A 90-residue minibinder against a bacterial NifU domain protein

The starting design was a minibinder that lay with its first helix along a largely helical face of the target and its second helix beside an adjoining loop. The target was a bacterial NIF system FeS cluster assembly NifU C-terminal domain-containing protein. All structures and outcomes described here were computed rather than measured, and real binding may differ.

Target sequence: MAEPAKQPEPRRFTPDEIAQLKVRVEAILDKIRPAIQMDGGDADLVDITPEGVAVVQLTGHGETCSLSPMTMKLGVERMIAEEVPEITGVESL

Starting design: PSKKDFEKEAKIFKSQAKIYEYAAKGILGKKEAKSKSEKKEKKDMRKELRKLLKMGDKLIKRFENSPNGDPKYIKELKKSKKRIKKLLNQ

Modelled complex:
């Protein structure tokens, strides 16, 4: 009799796994940097916790008269979460 | 503006459009707004997308009116606009 699948457990990533995740998240940030750096800002990956939470900082004056900084943050967070499913959460500073 | 200037502007718009597509996907993809704040959030997102479309229209017109406006980028800009229009029709 086969056991039913268990719920996924909370996971702690090893340092090597964190390093690989950082490379993947950094690649995503590179895609958006043209939009952010236009206004003198930047996007920095500050940390990925062992639990898989990516901490990102969007700096600078990304506020043009047409575009919302809040929408930019939301879009970046969703991009990371969709493109790197191992990331369990995204926090922007 | 030079050909390189136009290329930079196209890359910037494409990046902006991509960020907004991801943001809108979550907000406008929900079938039912659950609260007054969620209804306002959808309204504000649609307004932002319309602003982005206007920026795209102006950029395409500048490309079309310049010998340095490469048609390849006009095609890419139009593709980005089409995806944004699709999100607005949700």

On the binder's first helix, Ile12, Ser15 and Gln16 gathered around target Pro34 and Ala35. Binder Ile19, Tyr20 and Ala23 met a mostly nonpolar stretch including target Ile32, Leu67, Met72 and Leu74, while binder Tyr22 and Lys25 reached target Glu83 and Glu82, respectively. From the second helix, Glu48, Lys51 and Met55 touched the target loop running from Ser66 to Ser68.

In the first round, predicted affinity for the K25R variant stayed about the same. Lysine and arginine at this first-helix position each formed a salt bridge with target Glu82, suggesting that either positive group would serve. The starting design was retained.

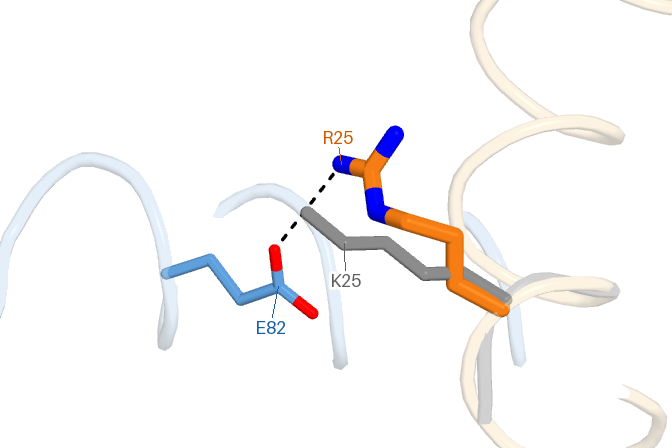
K25R beside target Glu82, with the old side chain in gray, the new one in orange and the target in blue. In every panel, a dashed line is a polar contact in that particular model; only those that persist from model to model count as bonds in the text.

The verdict on I12G was a predicted gain, and the variant became the best design so far. Binder Ile12 had rested against target Pro34 and Met38, whereas glycine only grazed these residues and Ala35. One turn along the helix, binder Ser15 gained hydrogen bonds to the backbone of target Ile32 and Ala35. Removing the branched side chain may have let the helix settle closer, trading nonpolar contact for a better polar fit.

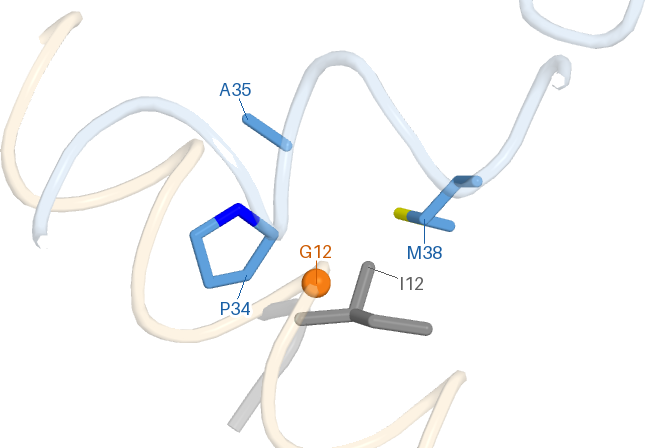
I12G with target Pro34, Ala35 and Met38.

E48Q probably made no real difference to computed affinity and was not kept. On the second helix, Glu48 had touched target Ser68 and formed a hydrogen bond to its backbone. Glutamine instead lay against target Thr71 and hydrogen-bonded to it, so one polar attachment apparently compensated for the other.

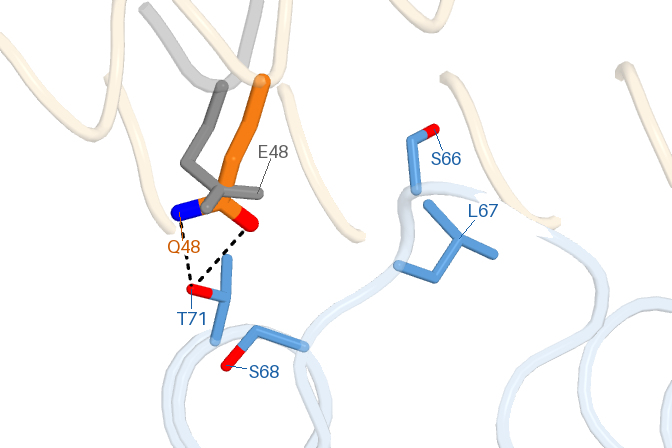
E48Q with target Ser66, Leu67, Ser68 and Thr71.

Following A23K, predicted affinity fell sharply relative to the best design so far. Binder Ala23 had sat against target Leu74, with a hydrogen bond from its backbone to target Arg78. The lysine variant could not be placed reliably, leaving its contacts unknown, but a long, charged side chain was plausibly a poor match for a snug, nonpolar site. Alanine stayed.

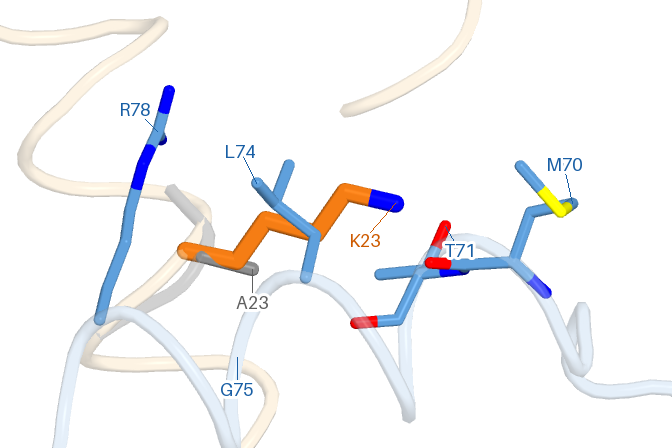
A23K laid onto the earlier design's pose, near target Thr71, Leu74, Gly75 and Arg78.

Compared with the best design so far, the binder carrying E48K showed a loss of predicted affinity and was set aside. Lysine still touched target Ser68 but exchanged the backbone hydrogen bond there for one to Thr71. Glutamine had made a similar exchange without penalty, which pointed to the positive charge or extra length as the likely cost.

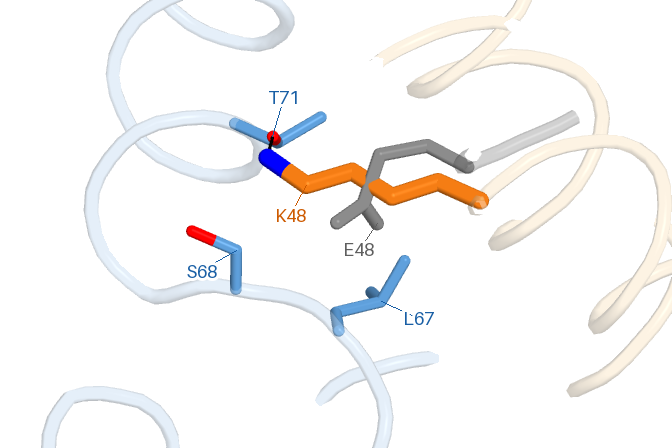
E48K with target Leu67, Ser68 and Thr71.

No appreciable effect on affinity was expected from M55L. Met55, on the binder's second helix, had leaned on target Leu67, while the shorter, branched leucine found no lasting contact. That nonpolar contact therefore seemed to contribute little, although methionine remained in the design.

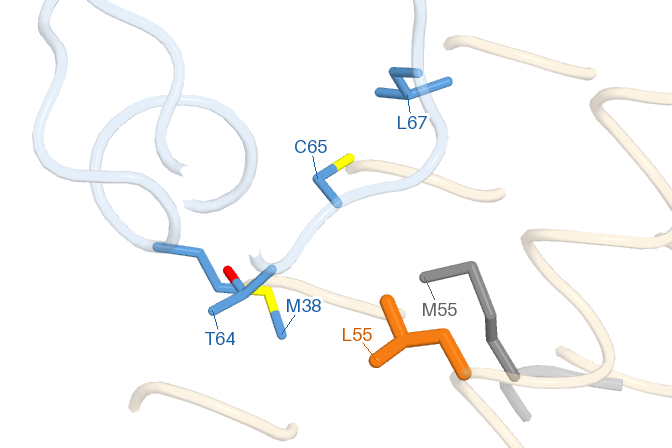
M55L with target Met38, Thr64, Cys65 and Leu67.

Predicted affinity for the A23Y variant dropped steeply, and it was discarded. Tyrosine preserved alanine's contact with target Leu74 and the backbone hydrogen bond to Arg78, and it also reached Thr71 and Gly75. These contacts alone did not explain the loss. Accommodating a ring where a methyl group had fitted may have disturbed the seating of the first helix.

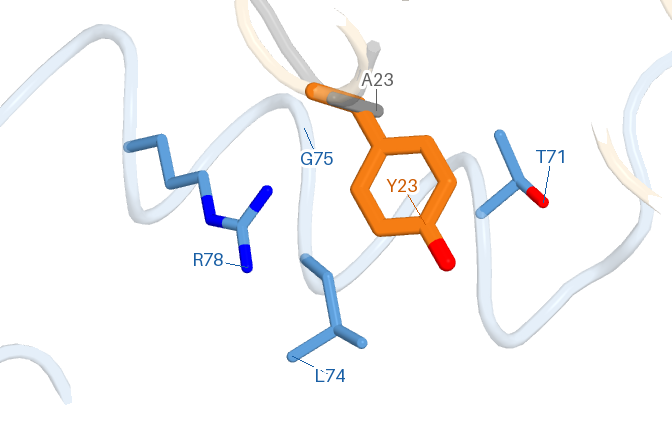
A23Y with target Thr71, Leu74, Gly75 and Arg78.

G26D was judged a loss in modelled affinity and was not carried forward. Gly26, on the binder's first helix, had only brushed target Arg78, and aspartate formed a salt bridge with it. The pairing apparently did not repay its cost, perhaps because the carboxylate had to shed water or crowded a close approach.

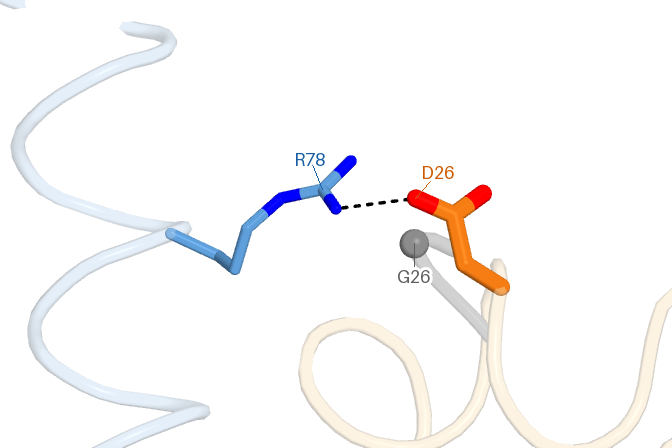
G26D beside target Arg78.

Q16K read as a probable gain in predicted affinity, and it joined I12G in the best design so far. Binder Gln16 had contacted target Ala35. Lysine kept that contact, extended along Leu67 and Met72, and ended in a salt bridge with Asp39. Both parts of the side chain seemed useful, with the hydrocarbon stem covering nonpolar surface and the charged tip meeting an acid.

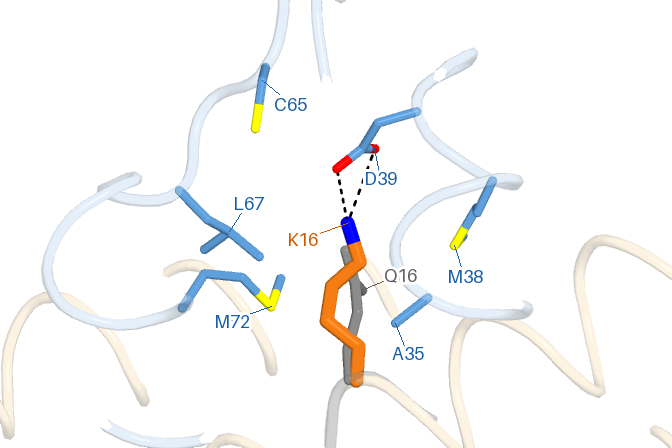
Q16K with target Ala35, Asp39, Leu67 and Met72.

After I27T, computed affinity held near that of the best design so far. Ile27, on the first helix, had made only glancing contact with target Leu74, whereas threonine hydrogen-bonded to target Arg78. At the rim of an interface, competition from water can leave such a bond with little net value. Isoleucine was retained.

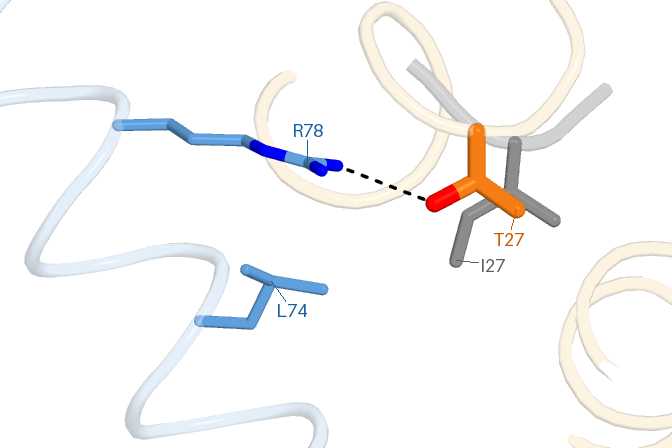
I27T with target Leu74 and Arg78.

Against the best design so far, the binder carrying A23F showed a large loss of predicted affinity and was rejected. Alanine had fitted against target Leu74, but no dependable arrangement emerged for phenylalanine. Charged, polar aromatic and nonpolar aromatic replacements had now all fared badly here, making size the most likely common cause.

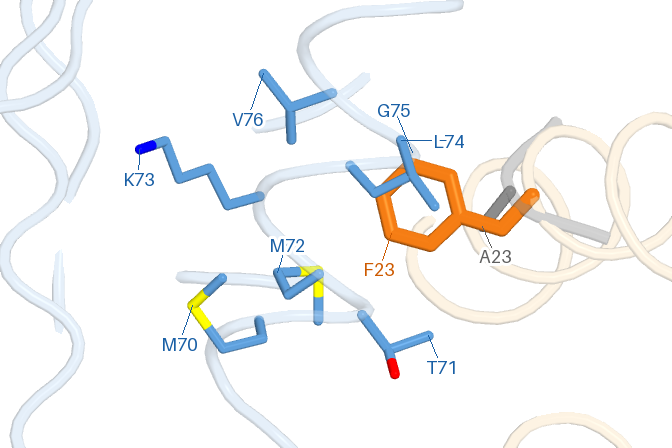
A23F laid onto the earlier design's pose, beside target residues Met70 through Val76.

The expected effect of K16Y on affinity was neutral, so lysine stayed. Tyrosine covered the same target residues, Ala35, Leu67 and Met72, added Met38, and replaced the salt bridge to Asp39 with a hydrogen bond. Binder Met55 also gained contact with target Met38. A positive charge thus appeared dispensable at position 16, provided the side chain spanned the nonpolar patch and offered Asp39 a partner.

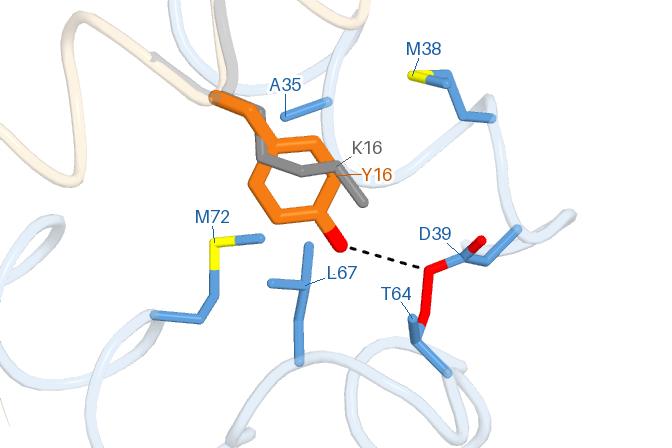
K16Y with target Ala35, Met38, Asp39, Leu67 and Met72.

Predicted affinity for the Y20F variant was essentially unchanged, and tyrosine was kept. Both rings lay against target Leu67 and Thr71. Phenylalanine also touched Met72, while binder Lys16 picked up target Met38. The ring seemed to do the work at this position, with little owed to the hydroxyl.

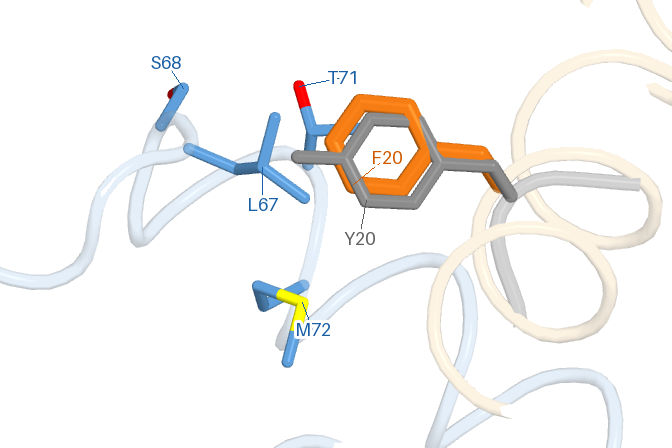
Y20F with target Leu67, Ser68, Thr71 and Met72.

For F63M, the computed verdict was neutral, and the replacement was not adopted. Neither side chain at this second-helix position held any steady contact with the target. Binder Tyr20 gained contact with target Met72, without evident benefit.

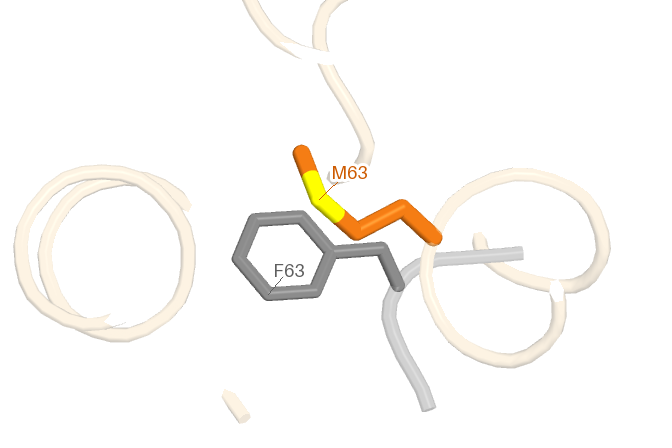
F63M, with no target residue close enough to be drawn.

E48R came out as a probable large loss in predicted affinity and was dropped. Arginine remained against target Ser68 but lacked glutamate's hydrogen bond to its backbone. Elsewhere, binder Met45 lost contact with target Thr71, binder Tyr22 switched its hydrogen bond from target Glu83 to Glu82, and binder Lys16 gained contact with target Met38. As with lysine, a long positive side chain seemed ill suited to this loop, and the bulkier arginine may have shifted the wider interface.

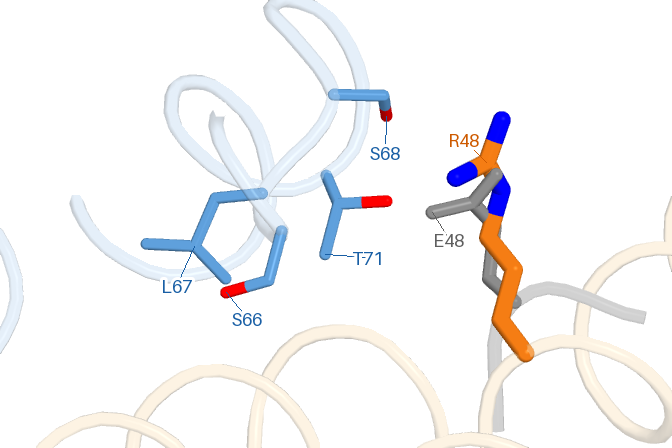
E48R with target Ser66, Leu67, Ser68 and Thr71.

With E48M, modelled affinity decreased from that of the best design so far, and glutamate stayed. Methionine lost the hydrogen bond to target Ser68 and merely skimmed Leu67, Ser68 and Thr71. A new hydrogen bond from binder Tyr20 to the Ser68 backbone did not make up the difference. Since methionine is uncharged, positive charge could not explain every loss here. The position appeared to suit a hydrogen-bonding side chain that was either acidic or neutral.

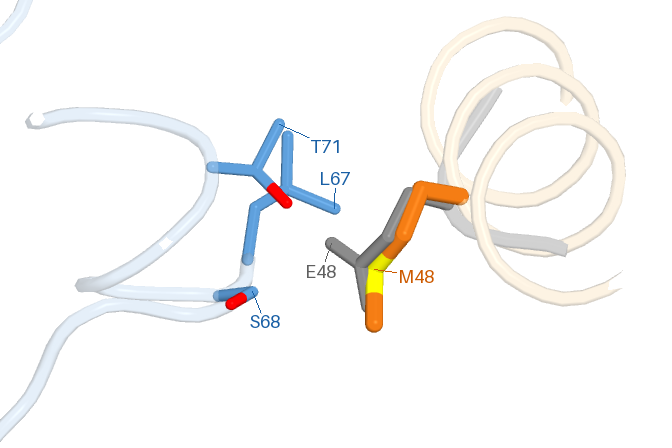
E48M with target Leu67, Ser68 and Thr71.

The best design overall was I12G/Q16K, which had a confidently modelled interface and was predicted to bind far better than the starting design.

Final design: PSKKDFEKEAKGFKSKAKIYEYAAKGILGKKEAKSKSEKKEKKDMRKELRKLLKMGDKLIKRFENSPNGDPKYIKELKKSKKRIKKLLNQ

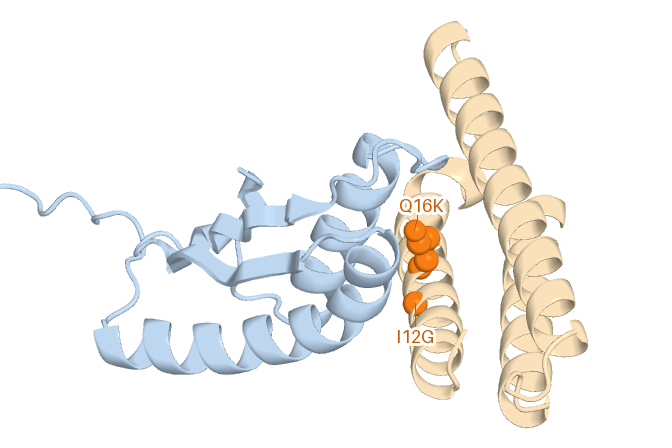
The whole final complex, with the target in pale blue, the binder in pale orange and the I12G/Q16K replacements as orange spheres.

The predictions favored a binder whose first helix could lie close to the target. Glycine was preferred to isoleucine at binder position 12, with Ser15 hydrogen-bonding to the target backbone, and alanine at 23 and glycine at 26 were preferred to the larger residues tried. Position 16 did best with a long side chain, lysine or tyrosine, that covered target Ala35, Leu67 and Met72 and reached Asp39. Either aromatic ring tried served at 20, and either lysine or arginine at 25, opposite target Glu82. Binder Lys18, Ile19, Tyr22 and Met45 also formed part of the modelled interface, though they were never varied. On the second helix, position 48 favored glutamate or glutamine near target Ser68 and Thr71. The predictions weighed most heavily against bulk at 23 and arginine at 48, and also against lysine or methionine at 48 and aspartate at 26, even where the replacement added contacts.